The nanobody covered a mostly β-stranded surface of a DUF3127 domain-containing protein from Chryseobacterium sp., where polar and hydrophobic side chains lay together, bordered by loops. Structures and binding effects here were all model predictions, and experiments might show otherwise.

Target sequence: MEIYGTIIRRTEVEQKTENFRVQKFILDASYRDNTSGQMYENTLEFQVSGNSIEKLAAISDNSRVKVFFSPQGKEVEKKDGSGKFIAQNLNAWKFELLIQNQNGTQQSTGNNQSTTGSVYQK

Starting nanobody (VHH), 126 residues: QVQLVESGGGSVQAGGSLRLSCAASGNGVSELSRGWFRQAPGKEREGVAALSYLKGKTYYADSVKGRFTVSLDNAKNTVYLQMNSLKPEDTALYYCAAGWVSIHSDPLVPKNWQYWGQGTQVTVSA

The two are predicted to dock like this:
Amino acid sequence: MEIYGTIIRRTEVEQKTENFRVQKFILDASYRDNTSGQMYENTLEFQVSGNSIEKLAAISDNSRVKVFFSPQGKEVEKKDGSGKFIAQNLNAWKFELLIQNQNGTQQSTGNNQSTTGSVYQK
Amino acid sequence: QVQLVESGGGSVQAGGSLRLSCAASGNGVSELSRGWFRQAPGKEREGVAALSYLKGKTYYADSVKGRFTVSLDNAKNTVYLQMNSLKPEDTALYYCAAGWVSIHSDPLVPKNWQYWGQGTQVTVSA
Repeated sequence: MEIYGTIIRRTEVEQKTENFRVQKFILDASYRDNTSGQMYENTLEFQVSGNSIEKLAAISDNSRVKVFFSPQGKEVEKKDGSGKFIAQNLNAWKFELLIQNQNGTQQSTGNNQSTTGSVYQK
Repeated sequence: QVQLVESGGGSVQAGGSLRLSCAASGNGVSELSRGWFRQAPGKEREGVAALSYLKGKTYYADSVKGRFTVSLDNAKNTVYLQMNSLKPEDTALYYCAAGWVSIHSDPLVPKNWQYWGQGTQVTVSA
């Protein structure tokens, strides 16, 4: 599955077990319907693990991306024995960078330097 | 991929007016938020005015409300800052910006913007 959005924050990498690391990030997938002008909020939490943690590390916060992910869920018994709940995650495994934030090292961001082209007198 | 070219800076006496222009070019620029920022010597860059694409709203710093107006000509991909009743404290290098600004981000905060112009100087004498 694929979705466009802006990465607005991320957690630290957590070592869950000896061989399993996880990290979470928040994607703002809000969009505007250009016909109606209506804005639709869509704020999602994603999970990365394994090599996907390194893929996310190459992308700055406030960058716009296409996220490739799989929903994953399982039924889990509550610790107090009172029943079951669905443990559900959006597992991201690939990113396409659309707009690099200026904190990144990538090219193609328009003119980020502001030391030239100033005109004092008009 | 997005380029921004500012114009309209200059010197003016207090109480005067200036209009800044920022022409944008590049793929997808019509779906970006547009904004104006300024930096005075020895100070950090600060937000002045913004047009949020997602929210369809304008935002102004408290220090410029009622004096400055941001507007967009979609046909020309050009954003304007009309500055009226100028004060000496408005003296700064003015930057135009464009970007995809999250609905959870303050549009007057520079770190939330991806594309920047080179700046145009505005000087207001007493």

Numbering ran sequentially along each chain, with no antibody scheme. At the start, the binder's CDR1 and CDR2 met the target from Ser30 to Asn34. CDR3 spread over the target's strands around Thr6, Ile8, Asp28 and Thr43 and reached Ile99 and Asn101. This sequence was the first working design, the one to which edits were applied and against which they were judged.

From what the model said, L54Y in CDR2 likely diminished binding greatly. The binder's Leu54 had rested against the target's Ser30 and Tyr31, and with tyrosine the binder could not be placed reliably. The longer, rigid ring may have been too much for that spot. Leucine stayed.

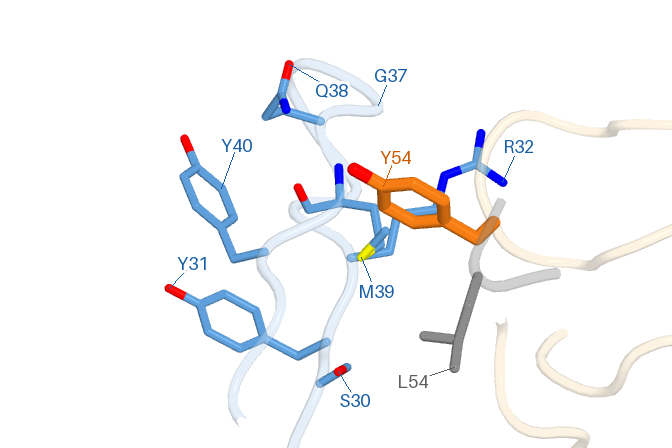
L54Y near the target's Ser30, Tyr31 and Met39, with the old side chain gray, the new one orange and target residues blue. In every panel, a dashed line is a polar contact in that particular model; the text goes by what most predictions agree on, which may be fewer bonds.

For G56S in CDR2 with I103V and P110N in CDR3, the predicted binding outlook was strongly negative. No dependable pose emerged. The binder's Ile103 had lain against the target's Ser30, Met39 and Glu41, while Gly56 only grazed the target's Arg32 and Pro110 had no lasting contact. Valine offers less hydrophobic surface, but replacing glycine or proline can also reshape a loop, so the cause remained open. None was kept.

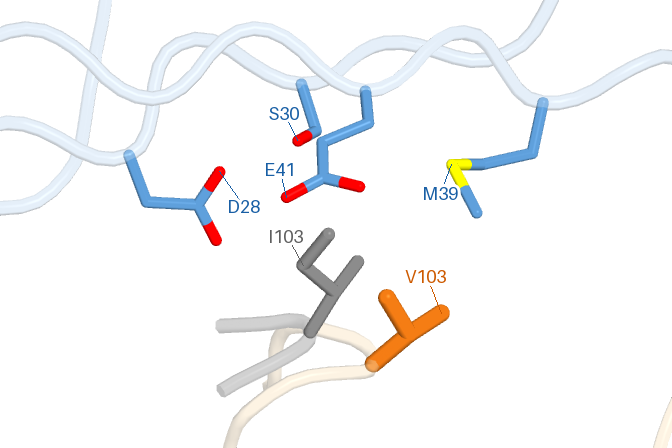
I103V beside the target's Asp28, Ser30, Met39 and Glu41.

With S52K in CDR2 and H104Y and N112Y in CDR3, the binder was predicted to outperform the working design. The pose shifted. Like the histidine before it, Tyr104 lay against the target's Ile8, Asp28 and Thr43 and hydrogen-bonded to Thr43. Tyr112 settled against the target's Asn62, which asparagine had only brushed, and position 52 made no lasting contact either way. Broader aromatic surfaces may have helped, though no edit could be credited alone. All three entered the working design.

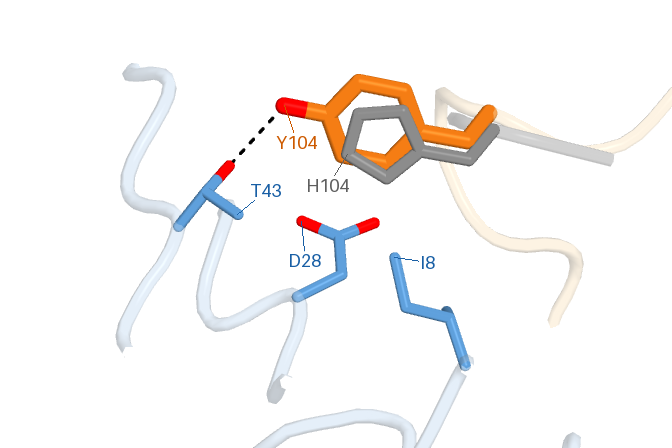
H104Y beside the target's Ile8, Asp28 and Thr43.

What L32M in CDR1 did, basically, was reduce predicted binding sharply. Both side chains only skimmed the target's Ile99, so direct contact did not explain it. The pose moved, however: the binder's Trp100 lost its hydrogen bond to the target's Thr6, Ser102 left that same threonine, and Ile103 came away from the target's Met39. Leu32 may have been bracing CDR3, and it was retained.

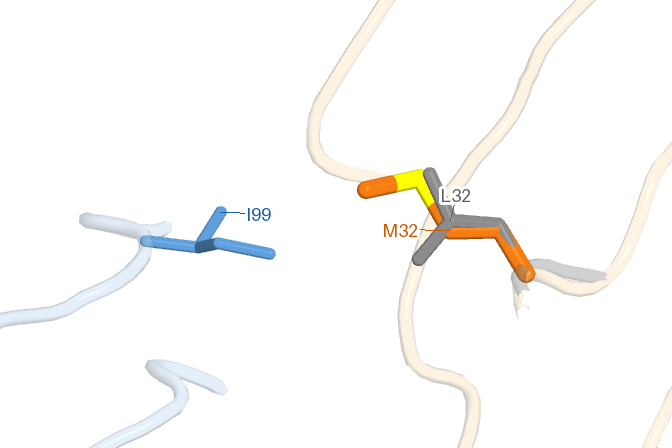
L32M near the target's Ile99.

According to the model, P107S, Y112K and Y115H, all in CDR3, likely weakened binding severely. The binder's position became uncertain. Its Tyr112 had leaned on the target's Asn62 and its Tyr115 on Ile99, while Pro107 had no persistent contact. More polar replacements for the rings, or a looser loop without proline, could each have been responsible. The set was dropped.

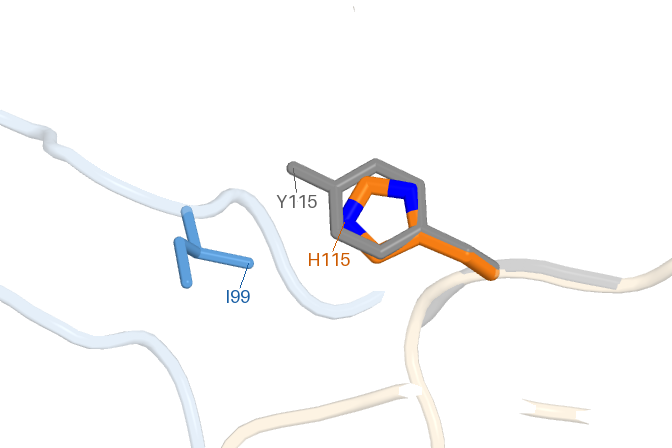
Y115H near the target's Ile99.

The modelled binding outlook for Y104P in CDR3 was very poor. Tyrosine had covered the target's Ile8 and Asp28 and hydrogen-bonded to Thr43, whereas the proline design found no convincing placement. Proline has neither an aromatic face nor a polar tip, and it constrains the backbone, so it probably could not do the same job. Tyr104 remained.

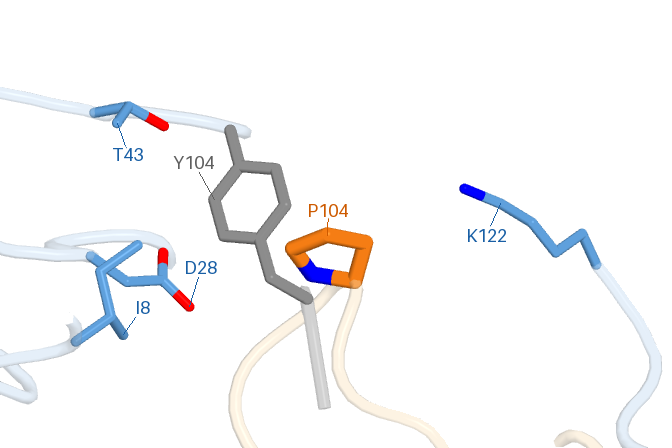
Y104P beside the target's Ile8, Asp28 and Thr43.

Assessed with I103K in CDR3, the binder was predicted to fall far short of the working design. Isoleucine had fitted against the target's Ser30, Met39 and Glu41, with its backbone hydrogen-bonded to Asp28. Lysine gave no trustworthy pose despite those nearby acids, suggesting that a branched hydrophobic shape mattered more here than complementary charge. Ile103 was kept.

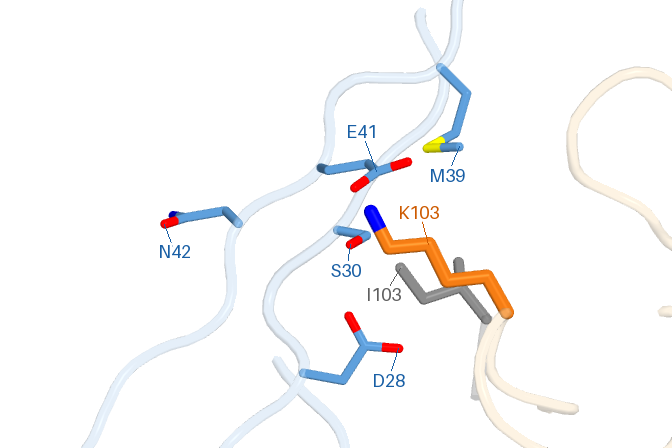
I103K among the target's Asp28, Ser30, Met39 and Glu41.

What Y53E and K57W in CDR2 and K111F in CDR3 did was cut predicted binding drastically. The model could not settle on a pose. The binder's Tyr53 had lain along the target's Arg32, hydrogen-bonding to it through the backbone and also to Asn34. Lys111 had made a backbone hydrogen bond to the target's Asn101, and Lys57 had no regular partner. Glutamate might pair with arginine but lacks a ring to lie against it, although the other edits could equally have been at fault. All were discarded.

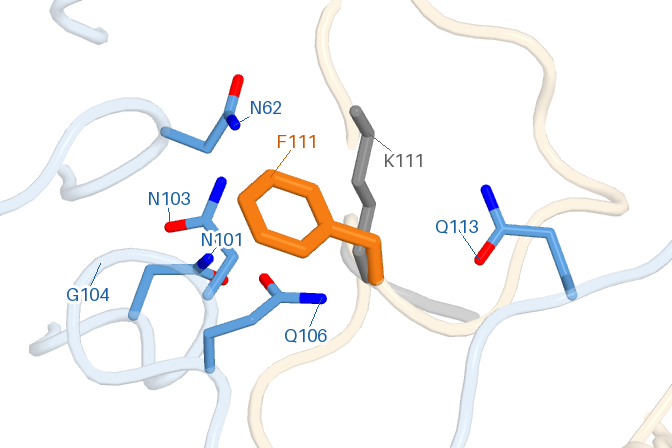
K111F near the target's Asn62, Asn101 and Gln113.

From the model's account, L54T in CDR2 likely diminished binding by a wide margin. Leucine had touched the target's Tyr31, but threonine met Met39 instead and the pose shifted. The binder's Glu31 and Tyr53 lost their hydrogen bonds to the target's Asn34, and Tyr53 no longer lay along Arg32. With both a larger and a smaller polar replacement faring badly, leucine's size and hydrophobicity seemed to hold this edge in register. It stayed in place.

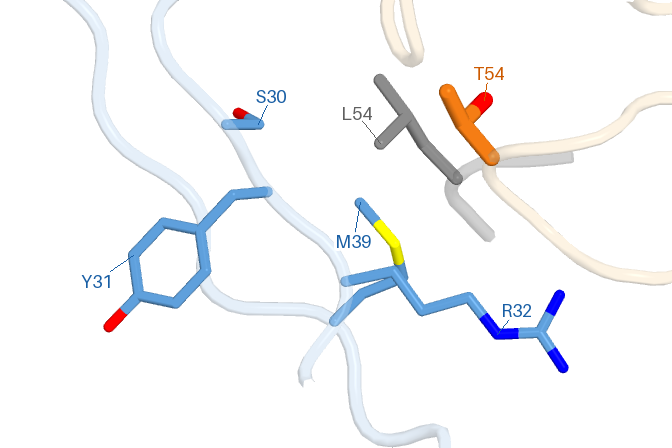
L54T near the target's Ser30, Tyr31, Arg32 and Met39.

For E31L in CDR1 with I103Y and D106Y in CDR3, the computed binding outlook was heavily negative. No reliable arrangement was found. Leucine's side chain could not replace the hydrogen bond from the binder's Glu31 to the target's Asn34, and tyrosine may have crowded the space Ile103 filled beside the target's Met39. The binder's Asp106 had made no sustained contact. The effects could not be separated, and none of the edits was adopted.

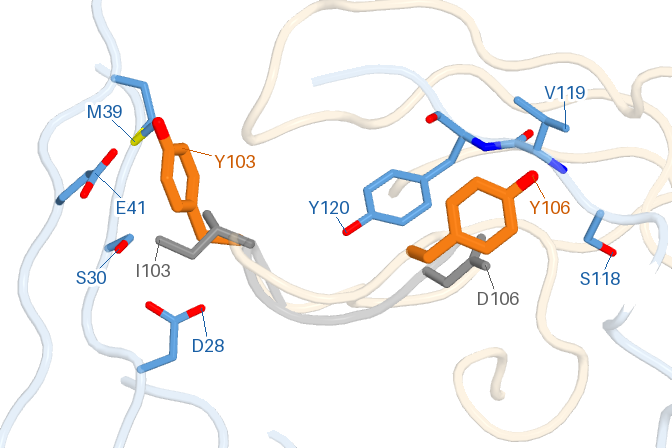
I103Y and D106Y with the target's Asp28, Ser30, Met39, Glu41 and Tyr120.

With Y112D in CDR3, the binder was predicted to underperform the working design badly. The tyrosine had rested on the target's Asn62, and aspartate left the pose unresolved. The similarly sized asparagine had allowed a pose in the starting design, so the new charge may have mattered as well as the missing ring. Tyr112 was retained.

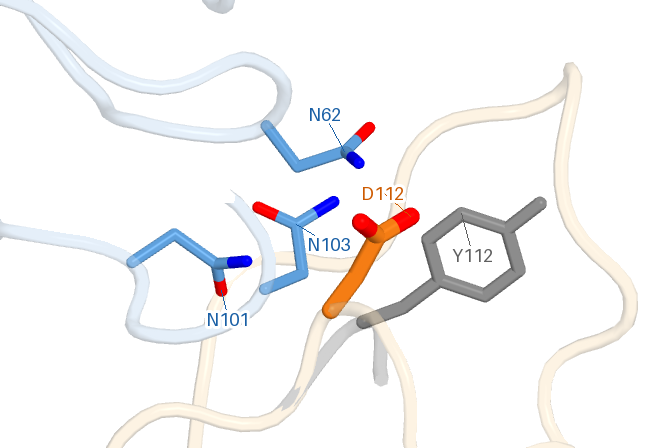
Y112D near the target's Asn62, Asn101 and Asn103.

What S105R in CDR3 did, basically, was boost predicted binding. Serine had scarcely reached the target's Asn62, whereas arginine hydrogen-bonded both to that residue and to the backbone of the target's Ile8. Its length and multiple donor groups probably let it bridge partners beyond serine's reach. Arg105 joined the working design.

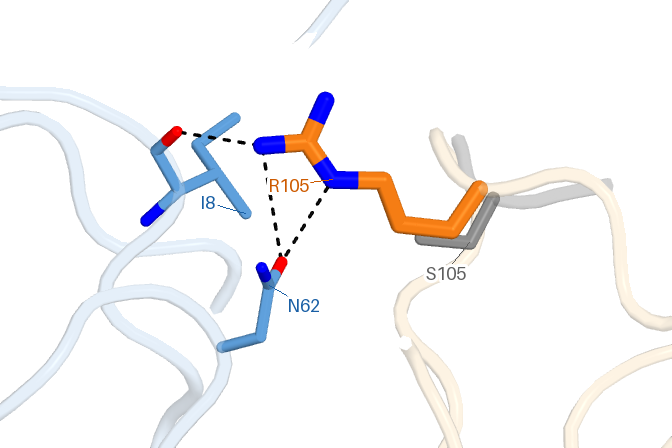
S105R with the target's Ile8 and Asn62.

By the model's estimate, the CDR3 reversions Y104H, R105S and Y112N likely diminished binding greatly. The pose shifted. His104 kept its hydrogen bond to the target's Thr43 and its contact with Ile8 and Asp28, but no longer sat snugly against Thr43. Ser105 lost arginine's hydrogen bonds, and Asn112 hydrogen-bonded to the target's Asn62 in place of the ring contact. Lys52 was still present, so it evidently could not make up for these losses. The reversions were set aside.

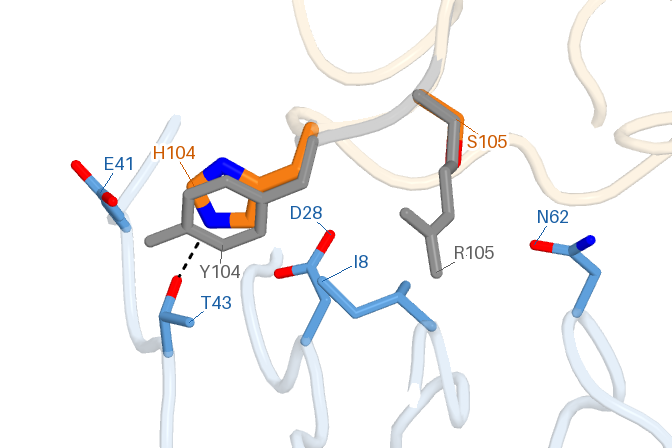
Y104H and R105S with the target's Ile8, Asp28, Thr43 and Asn62.

The predicted binding outlook for Y104V, P107R and Y115I in CDR3 was deeply unfavorable. The binder had no well-defined placement. Short aliphatic side chains replaced the ring that met the target's Ile8, Asp28 and Thr43 and the ring that met Ile99, and valine could not supply a side-chain hydrogen bond. Losing the binder's Pro107 may also have altered the loop, though it had no steady partner on the target. The working design stood.

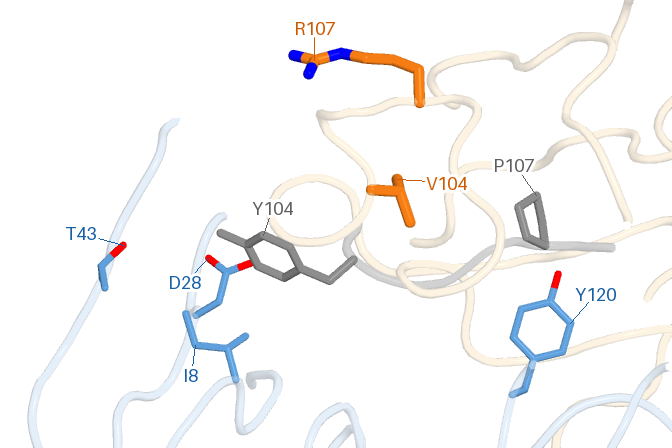
Y104V and P107R with the target's Ile8, Asp28, Thr43 and Tyr120.

Assessed with Y53W and K57T in CDR2 and R105S in CDR3, the binder was predicted to trail the working design by a long way. In a shifted pose, Trp53 preserved the contact and backbone hydrogen bond with the target's Arg32 but, lacking tyrosine's hydroxyl, made no bond to Asn34. Position 57 stayed out of regular contact. Ser105 gave up the bonds to the target's Ile8 and Asn62, so tryptophan could not be blamed alone. Nothing was carried forward.

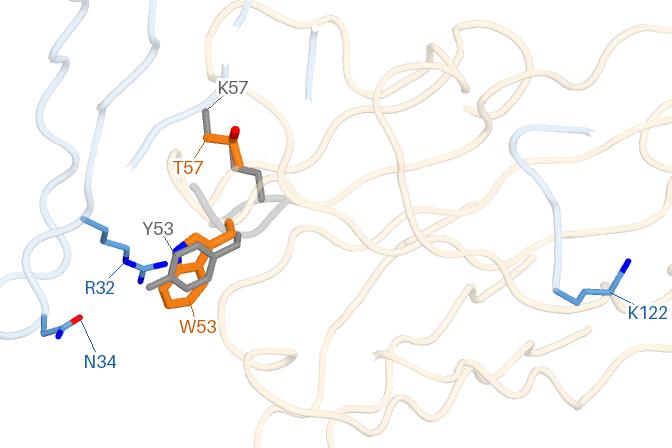
Y53W and K57T with the target's Arg32 and Asn34.

What S102K, R105I and K111Q in CDR3 did was lower predicted binding steeply. No credible pose remained. The binder's small Ser102 had nestled against the target's Thr6 and Asp28 and hydrogen-bonded to Asp28, in a space lysine may have overfilled. Isoleucine could not reproduce Arg105's side-chain hydrogen bonds, and Lys111 had been touching the target's Gln113 and bonding to Asn101. Any of these could have mattered, and all three edits were dropped.

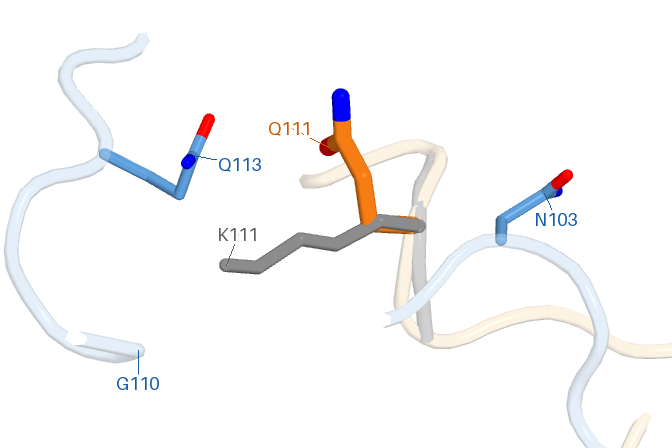
K111Q near the target's Asn103, Gly110 and Gln113.

From what the model said, K57E in CDR2 with R105Q and K111H in CDR3 likely diminished binding greatly. Gln105 still hydrogen-bonded to the target's Asn62 but not to Ile8. His111 merely brushed the target's Asn101 and Gln102, losing lysine's backbone bond and its contact with Gln113, and Glu57 found no lasting partner. As the pose moved, the binder's Ile103 gained side contact with the target's Asp28, but Trp100 lost its bond to Thr6, Gln114 drew back from Asn101 and Tyr115 left Ile99. Shorter side chains at 105 and 111 may have loosened CDR3's hold. The edits were not kept.

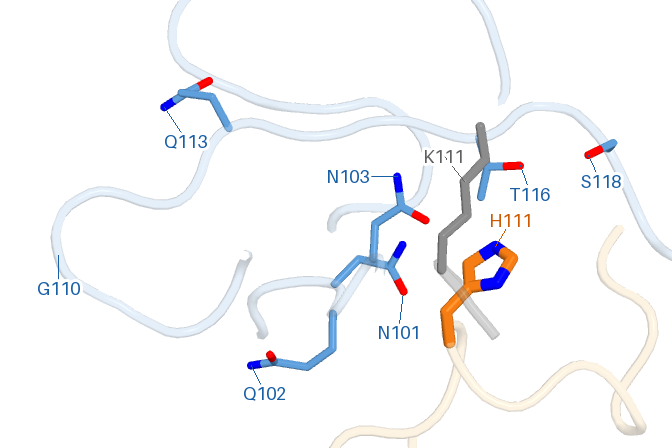
K111H near the target's Asn101, Gln102 and Gln113.

The best design overall carried S52K, H104Y, S105R and N112Y. It was predicted to bind far better than the starting nanobody, with a confidently modelled interface.

Final sequence: QVQLVESGGGSVQAGGSLRLSCAASGNGVSELSRGWFRQAPGKEREGVAALKYLKGKTYYADSVKGRFTVSLDNAKNTVYLQMNSLKPEDTALYYCAAGWVSIYRDPLVPKYWQYWGQGTQVTVSA

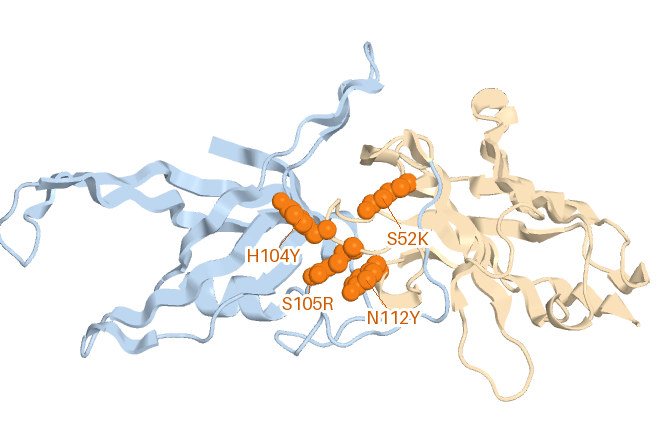
The whole final complex, with the target pale blue, the binder pale orange and side chains that differ from the start as orange spheres.

For this target, the predictions favored a CDR3 with branched, hydrophobic Ile103 against the target's Met39, an aromatic with a polar tip at 104 over Ile8, Asp28 and Thr43, and a long hydrogen-bond donor, Arg105, bridging the Ile8 backbone and Asn62. They also favored neutral Tyr112 on the target's Asn62. The binder's Trp100, small Ser102, Lys111, Gln114 and Tyr115 completed the CDR3 contacts, though none was edited alone. At the other edge, the preferred design held the target's Ser30 to Asn34 with medium-sized, hydrophobic Leu54 and hydrogen-bonding Glu31 and Tyr53. The clearest things to avoid, by these predictions, were tyrosine or threonine at binder position 54, lysine at 103, proline at 104, aspartate at 112 and methionine at 32, a position that mattered despite hardly meeting the target.